The starting design is a 64-residue helical minibinder against a family 25 glycosyl hydrolase from Veillonellaceae. It lays its third helix across two target helices and the neighbouring loops, with its N-terminal end helping at one edge. All structures and rankings here come from computation, and none has been measured.

Target sequence: MNVIDLSDWNENVDWSRFIDHGIGGVIVKISEGRTLSELFAKNIAGAAARGLPWGVYCFSHAQTTERAKEEAQTVIDALDTLGYGTPDLGIWLDIEAPEVVGQNADDVTAICSAFISACNAAGYSAGIYASLSTLTDCINVNDLADYVPYWCAQYAEKCDFLDYYPDNRLTGWQCTDSYIIDGNTYDLSVWY

Starting design: QSFEEIRERVKRNYEELKNNPDVDPEILEKAEAFLESDDDDSDKWEEIFLALVQQKLKILAKNR

In silico complex, binder last:
């Protein structure tokens, strides 16, 4: 299934053009740190109105497990307030901010675990979005729970995630940041 | 979502907020007018729904 991700940079979304280009779902930026994205509710409501499966991602700035729990609570509160129920395509912690990935791997791993556990305690499934190099170099993937799903970015002919982590769950592969729909550029993922 | 689903979401959110003094009264008035109408424009109903959701998020952020 082809999935795109949306943020506040994707203004004036034309949902029919996504469907015509074979997009089967969307991942919507819901927050950055503890701040909700301006368009998150509009984008989720738009996808829901068209029966388009949707998920969310949080761009993390967490440098402690307490901050990671606060980021999770921001997501949980927003989803509860919006009232569409469980995201069809899950909740994704986006690990790429320099101050996050610059921490030692045990601290980044603890941050991921804290976010996921907080979401799970609220009844939501959650996973990790990161580049393959971030997953191999900055996160101790083998120390995370076996059920954690991964959305891996690797702009290549194939995704190598399962070569590194054959027993882990690859849910999505972000394969390009240069997918064009009507002259607009999107991140495209293969969703398994 | 069906028109009936979005209308029900507007109704629930309006009922939750209608007596809260921190909510913008203009938004409440607009929501009430739509709930009393037979307007079936999905885009207008979505706009009202999103306005009510933003009021709930503002209240939640204030109480943190």
């Amino acid at each position: 299934m082809n999935v795109i991700d949306l943020s506040d940079w994707n203004e004036n979304v034309d949902w029919s053009r996504f469907i015509d280009h074979g997009i089967g779902g969307v991942i919507v930026k819901i927050s950055e740190g503890r701040t909700l994205s301006e368009l998150f509710a509009k984008n989720i409501a738009g996808a829901a109105a068209r029966g388009l499966p949707w998920g969310v991602y949080c761009f993390s700035h967490a440098q402690t497990t307490e901050r990671a729990k606060e980021e999770a609570q921001t997501v949980i509160d927003a989803l509860d307030t919006l009232g569409y129920g469980t995201p069809d395509l899950g909740i994704w912690l986006d690990i790429e901010a320099p101050e996050v990935v610059g921490q030692n791997a045990d601290d980044v791993t603890a941050i991921c675990s804290a976010f996921i556990s907080a979401c799970n305690a609220a009844g939501y499934s959650a996973g990790i979005y990161a580049s393959l190099s971030t997953l191999t170099d900055c996160i101790n993937v083998n120390d995370l729970a076996d059920y954690v799903p991964y959305w891996c970015a690797q702009y290549a002919e194939k995704c190598d995630f399962l070569d590194y982590y054959p027993d882990n769950r690859l849910t999505g592969w972000q394969c390009t940041d240069s997918y064009i729909i009507d002259g607009n550029t999107y991140d495209l993922s293969v969703w398994y | 979502q069906s028109f009936e689903e979005i209308r029900e979401r507007v109704k629930r959110n309006y009922e939750e907020l209608k007596n809260n003094p921190d909510v913008d009264p203009e938004i409440l008035e607009k929501a009430e007018a739509f709930l009393e109408s037979d307007d079936d424009d999905s885009d207008k109903w979505e706009e009202i729904f999103l306005a009510l959701v933003q009021q709930k998020l503002k209240i939640l952020a204030k109480n943190r």

Along the binder's third helix, Glu46 rests on the target's Ala45, Phe49 on Leu82 and Tyr84, Leu50 on Ala41 and Lys42, and Val53 on Leu82. Further along, binder Lys56 meets target Thr81, Leu57 covers Leu36, Phe40 and Thr81, Leu60 lies against Asp77, and Arg64 forms a salt bridge with that aspartate. At the N-terminal end, binder Gln1 hydrogen-bonds to target Tyr84 and the backbone of Ala48 and Ala49, while Arg9 leans on Tyr84 and bonds to the Gly83 backbone.

Trial 1, E46N/L60Y, ranks lower than the starting design. Binder Asn46 only grazes the target around Ala45, where the longer glutamate sat firmly, and Tyr60 moves from the target's Asp77 to Thr81. Binder Lys56 gains a hydrogen bond to the Thr81 backbone, but Gln1 loses its hold on target Ala49 and Tyr84, which may be part of the cost.

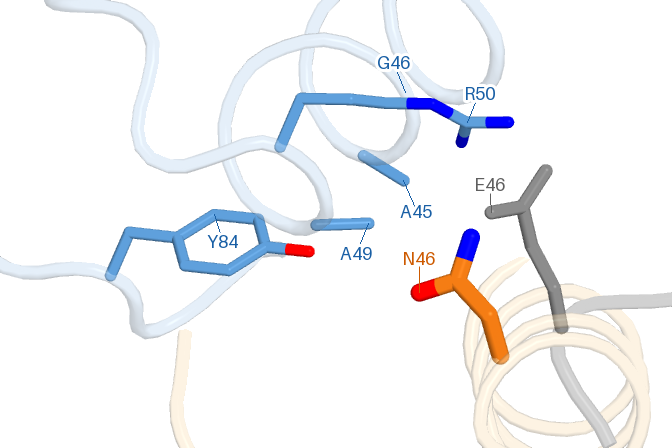
E46N near target Ala45, Gly46 and Tyr84, with the old side chain gray, the new one orange and target residues blue. In every panel, a dashed line is a polar contact in that particular model; the text goes by what most predictions agree on, which may be fewer bonds.

In trial 2, R9G/V53N/L57F ranks far lower, and the model cannot place the binder reliably. Glycine removes the side chain that reached target Gly83 and Tyr84, asparagine puts a polar amide against target Leu82, and phenylalanine brings a rigid ring to the Phe40 patch. Any of these could be responsible.

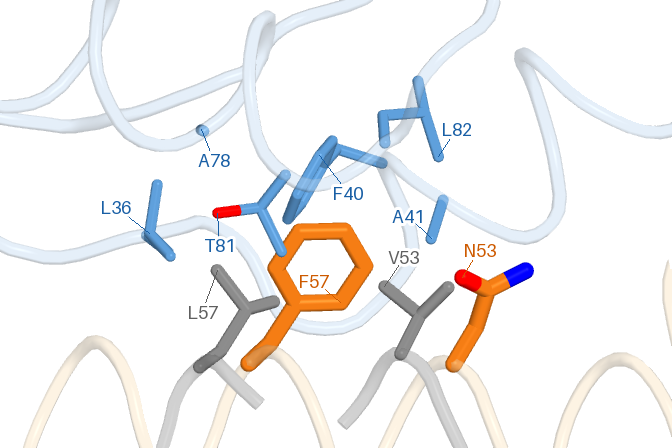
L57F and V53N beside target Leu36, Phe40, Thr81 and Leu82.

Trial 3, R9L/F49M/V53A, ranks higher and becomes the parent sequence. Binder Leu9 gives up the hydrogen bond to target Gly83 but stays against Tyr84. Met49 leaves target Leu82, covers Ala48, Ala49 and Tyr84, and hydrogen-bonds to Tyr84 through its backbone, while Ala53 only brushes Leu82 and Tyr84.

The binder also settles differently. Its Gln1 loses its hydrogen bonds, but Ile6 reaches target Ala49, Asn13 bonds to the Leu82 backbone and Ser42 meets Arg50. In this arrangement, binder Asp43 and Glu46 both form salt bridges with Arg50. A flexible methionine and a small alanine may allow a better fit around Tyr84, though the three substitutions cannot be credited separately.

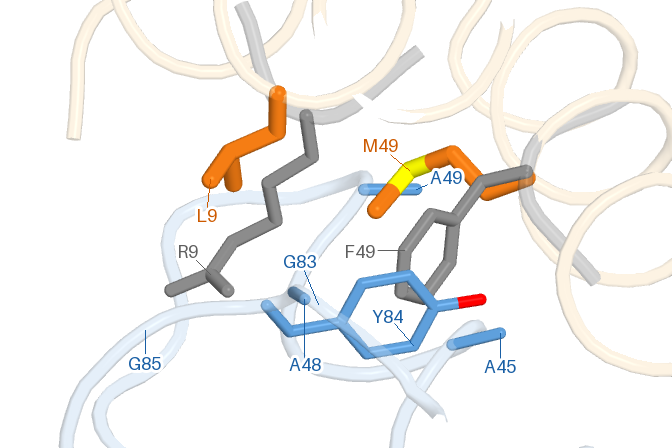
F49M and R9L near target Ala48, Ala49 and Tyr84, with the old binder laid onto the new pose.

Q1S/L9F/E29A, trial 4, ranks below the parent sequence. Binder Phe9 touches target Tyr84 as leucine did, so the larger ring finds no new partner. Ser1 drops a faint contact with target Ala48 and Gly51, and position 29 stays outside the interface. Binder Asn13 loses its bond to the target's Leu82, perhaps because the ring sits one helical turn away.

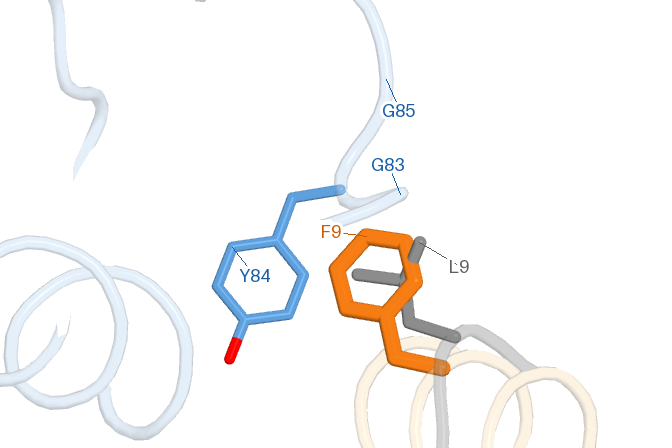
L9F beside target Gly83, Tyr84 and Gly85.

Trial 5 makes E46M/L57M/L60F and ranks much lower, with no dependable binding mode. Methionine at binder position 46 cannot keep the salt bridge to target Arg50, and both leucines that lay against Thr81 change shape. All three new side chains are hydrophobic, so greasiness alone does not seem to satisfy this surface.

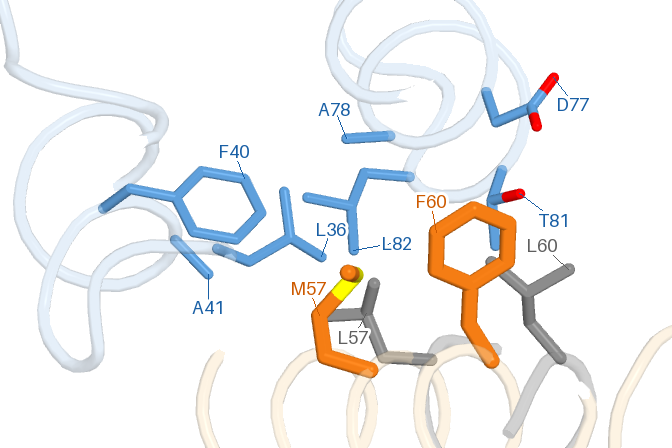
L57M and L60F near target Phe40, Asp77 and Thr81.

M49A/L50M/L57V also ranks far lower in trial 6, leaving the binder's placement uncertain. Alanine removes most of the side chain that covered target Ala48, Ala49 and Tyr84, valine shortens the reach toward Phe40 and Thr81, and methionine replaces the leucine on Ala41 and Lys42. Together they probably erode the hydrophobic centre of the interface.

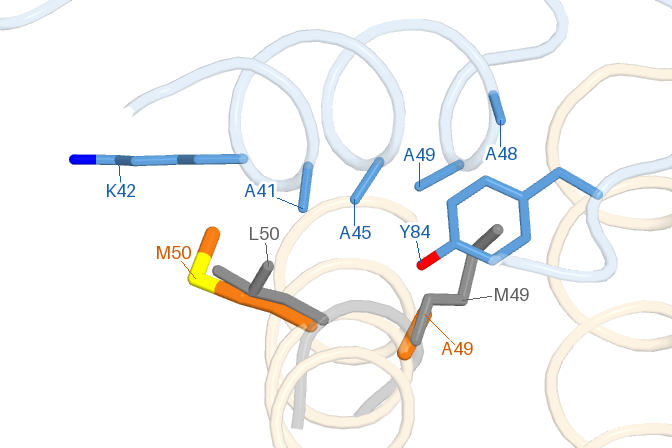
L50M and M49A near target Ala41, Lys42 and Tyr84, with the variant laid onto the earlier design's pose.

For trial 7, D43E/A53Y, the ranking is far lower. Binder Tyr53 touches more than alanine did, lying on target Ala41, Thr81 and Leu82, but Met49 loses target Ala48, Ala49 and its hydrogen bond to Tyr84. Glu43 hardly reaches target Arg50, so that salt bridge goes too. Binder Glu5 finds target Trp54 but ends up near the like-charged Asp88. The tyrosine plausibly acts as a wedge, gaining its own contacts at the expense of others.

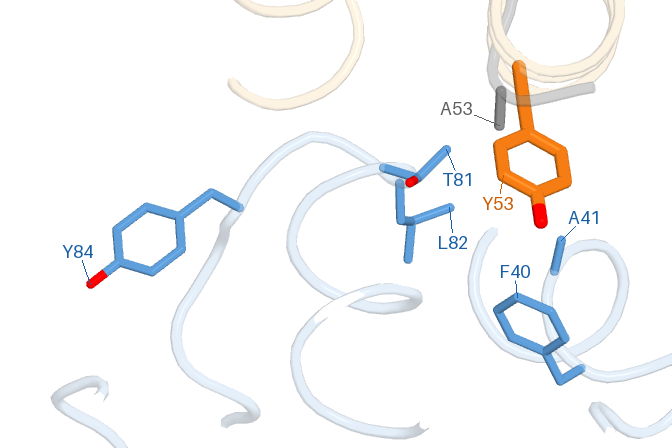
A53Y among target Ala41, Thr81, Leu82 and Tyr84.

Trial 8, D43M/L50V/K56V, ranks well below the parent sequence and gives no trustworthy complex. The binder loses one of the acids facing target Arg50, shortens its side chain on Ala41 and Lys42, and gives up the lysine that bonded to the Thr81 backbone. Two new valines, which suit helices poorly, may add to the damage.

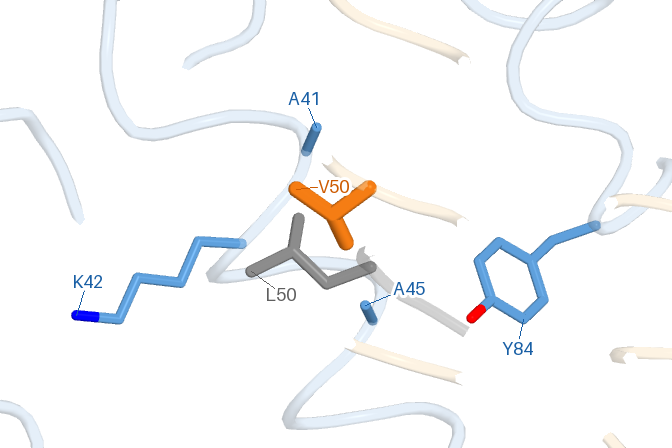
L50V beside target Ala41, Lys42 and Ala45.

With D43E/E46W/M49I, trial 9 ranks lower. This time binder Glu43 keeps the salt bridge to target Arg50, so the longer acid can work. Trp46 spreads over target Ala45, Ala48, Ala49 and Tyr84 but forfeits its own position's salt bridge, and Ile49 retains only contact with Tyr84. The binder moves, its Leu50, Ala53 and Leu60 gaining contacts while Ile6, Asn13 and Ser42 lose theirs. The added hydrophobic surface apparently does not repay the losses.

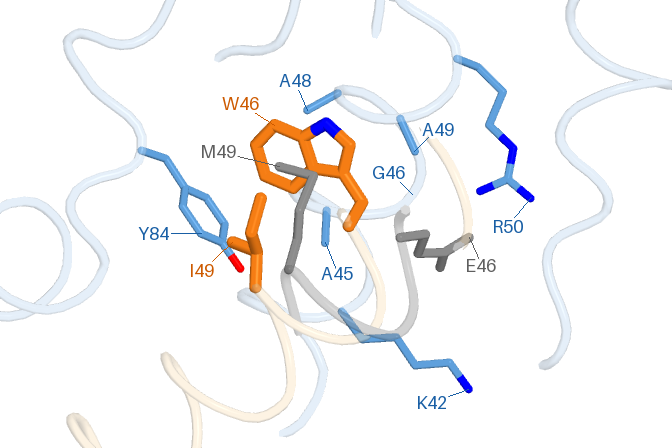
E46W and M49I near target Ala45, Ala49, Arg50 and Tyr84.

Trial 10, S42V/A53V/L60A, ranks lower too. Binder Val42 adds target Ala49 to its contact with Arg50, Val53 sits more firmly on Leu82, and Ala60 nearly lets go of Thr81. Binder Glu46, Met49 and Leu50 gain contacts around target Ala45 and Ala49, but the hydrogen bonds from Asn13 and Met49 disappear. Extra bulk at 53 or lost bulk at 60 could explain the drop.

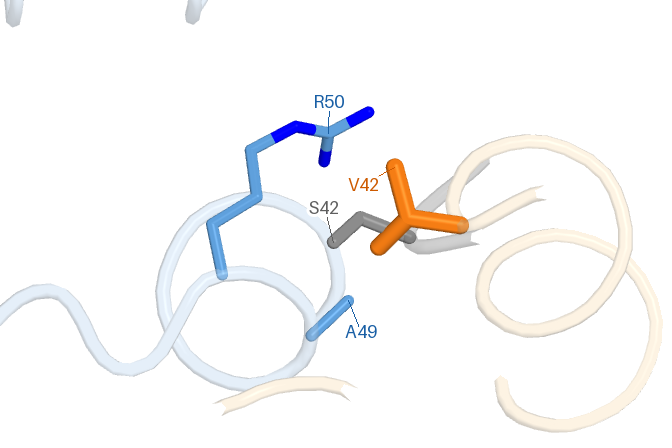
S42V beside target Ala49 and Arg50.

In trial 11, S42L/M49F/K56N ranks far lower, and the model finds no convincing placement. Leucine enlarges the residue against target Arg50, phenylalanine returns to a position now fitted around methionine, and asparagine is probably too short to make lysine's bond to the target's Thr81 backbone.

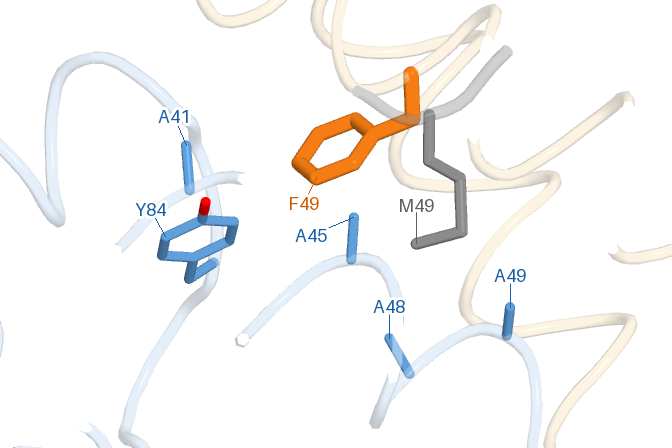
M49F near target Ala45, Ala48, Ala49 and Tyr84.

Trial 12 tests W45Q/E46R/K56E and ranks much lower, again without a reliable complex. Binder Trp45 had only skimmed target Ala49, so the two charge reversals are the likelier causes. Arg46 puts a positive charge where glutamate paired with target Arg50, and Glu56 cannot donate a side-chain hydrogen bond to the target's Thr81 carbonyl.

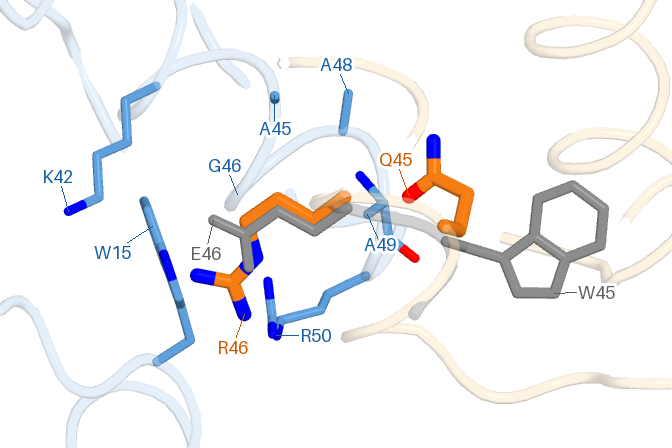
E46R and W45Q near target Ala45, Ala49 and Arg50, with the variant laid onto the earlier design's pose.

N13F/K56R ranks far lower in trial 13, with the binding mode unresolved. Both original residues hydrogen-bonded to the target backbone, Asn13 at Leu82 and Lys56 at Thr81. Phenylalanine has no side-chain donor, and arginine keeps the charge but has a broader tip. The edge of this target helix may have little room for either.

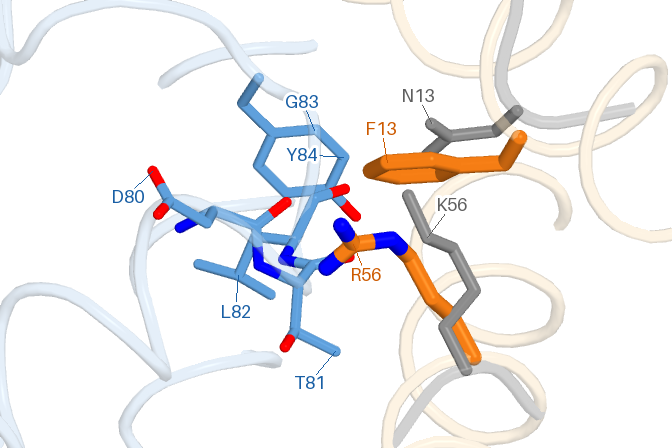
K56R and N13F near target Thr81, Leu82 and Gly83, with the variant laid onto the earlier design's pose.

Trial 14, Q1N/I6A/N13R, ranks far below the parent sequence and cannot be positioned with confidence. Binder Gln1 was only marginally involved, but alanine trims the side chain that reached target Ala49, and a long arginine replaces the compact amide beside Leu82. The latter two substitutions probably loosen the first helix's support.

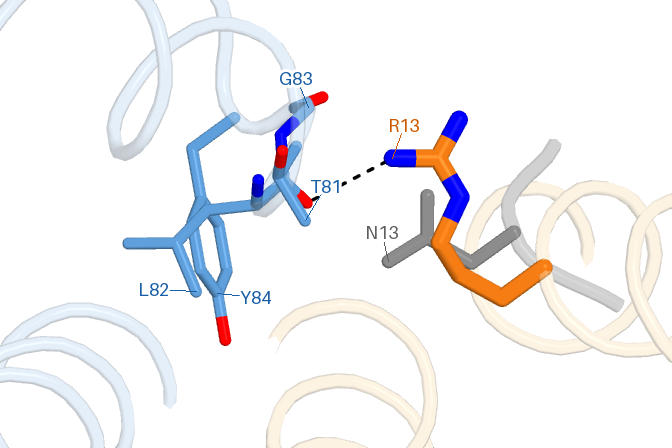
N13R beside target Thr81, Leu82, Gly83 and Tyr84.

In trial 15, I27V/S42V ranks higher and is carried forward. Binder Val42 lies against target Arg50 as serine did, perhaps offering a better surface for the arginine's hydrocarbon stem, while position 27 remains off the interface. Binder Trp45 gains target Ala49 and Leu60 reaches Asp77. Asn13 loses its hydrogen bond, so that bond appears dispensable. The result also points to A53V or L60A as the likelier problem in trial 10.

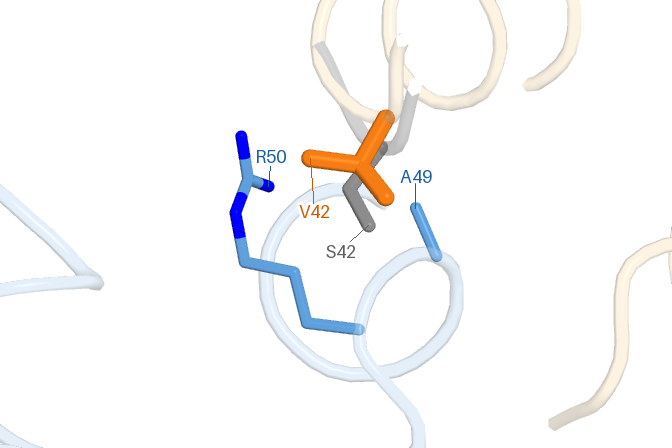
S42V next to target Ala49 and Arg50.

Trial 16, D22E/A61K/R64Q, ranks higher and becomes the new parent sequence. None of these binder positions holds a stable contact before or after, Arg64 having already lost its original salt bridge. Binder Asn13 regains its bond to target Leu82, and Glu46 picks up target Ala49 as Trp45 releases it. These small changes do not clearly explain the gain.

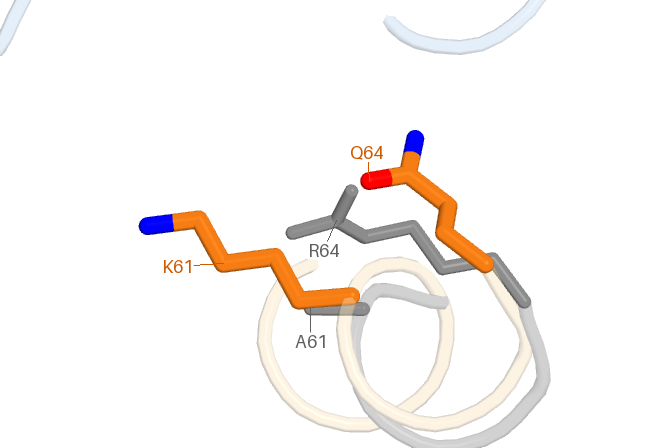
R64Q and A61K, with no target residue close enough to draw.

E46R/M49F/K56W, trial 17, ranks far lower and yields no credible placement. Binder Arg46 again sets a positive charge against target Arg50, a rigid ring replaces the methionine by Tyr84, and bulky tryptophan displaces the lysine bonded to Thr81. Both E46R and M49F have appeared in earlier steep drops, though always alongside a change at 56.

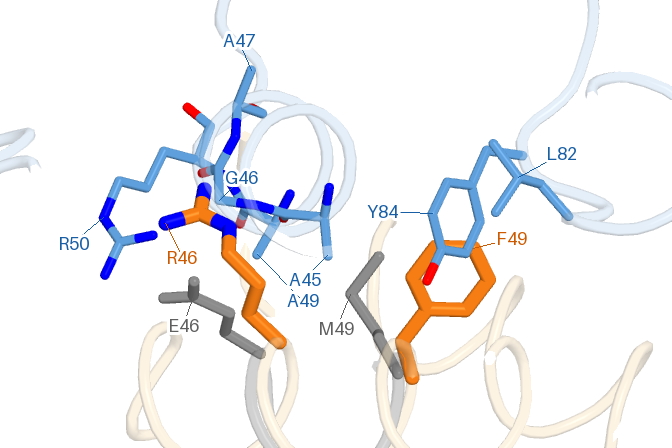
E46R and M49F near target Ala49, Arg50 and Tyr84, with the variant laid onto the earlier design's pose.

Trial 18, Q1N/I6F/K30D, ranks higher and is kept. Binder Phe6 spans target Ala48, Ala49 and Tyr84, where isoleucine reached only Ala49. Asn1 gives up a contact with target Gly51, and position 30 stays clear of the target. Binder Leu57 gains target Leu82, while Asn13 loses its hydrogen bond, Glu46 leaves Ala49 and Met49 leaves Ala48. The ring's wider coverage is the likeliest source of the gain, although it is not tested alone.

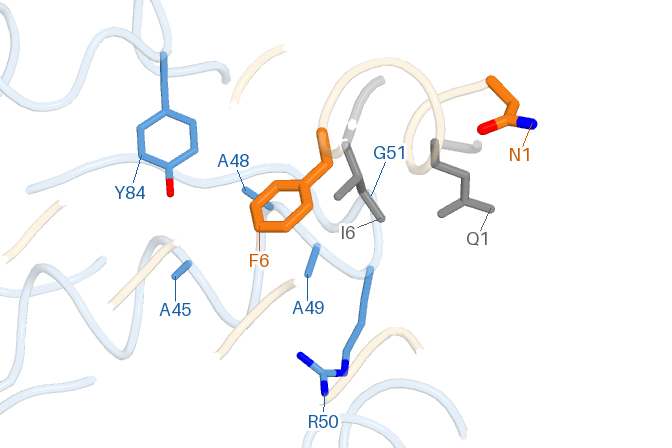
I6F and Q1N near target Ala48, Ala49, Gly51 and Tyr84.

That design is the best overall. It carries the substitutions from trials 3, 15, 16 and 18, ranks far higher than the starting design, and has a confidently predicted interface.

Final design: NSFEEFRELVKRNYEELKNNPEVDPEVLEDAEAFLESDDDDVDKWEEIMLALAQQKLKILKKNQ

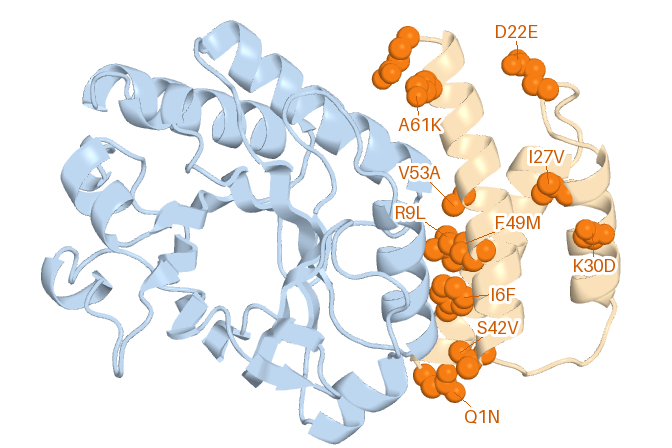
The whole final complex, with the target pale blue, the binder pale orange and side chains that differ from the start as orange spheres.

The predictions favor a hydrophobic cluster around the target's Tyr84, made of an aromatic ring at binder position 6, leucine at 9 and flexible methionine at 49. Binder Leu50 covers target Ala41 and Lys42, Leu57 covers Phe40, Thr81 and Leu82, and Leu60 lies against Asp77, with a small alanine preferred at 53. The polar anchors are binder Asp43 and Glu46, which pair with target Arg50 alongside a compact Val42, and binder Lys56, which bonds to the target's Thr81 backbone.

The predictions disfavor removing or reversing the charge at binder position 46, replacing Lys56, putting large side chains at 13 or 53, and exchanging the leucines at 50, 57 and 60. Every trial changes several residues, so these are patterns rather than isolated effects. Across them, new contacts tend to pay off when the Arg50 salt bridges and the hydrophobic centre stay in place.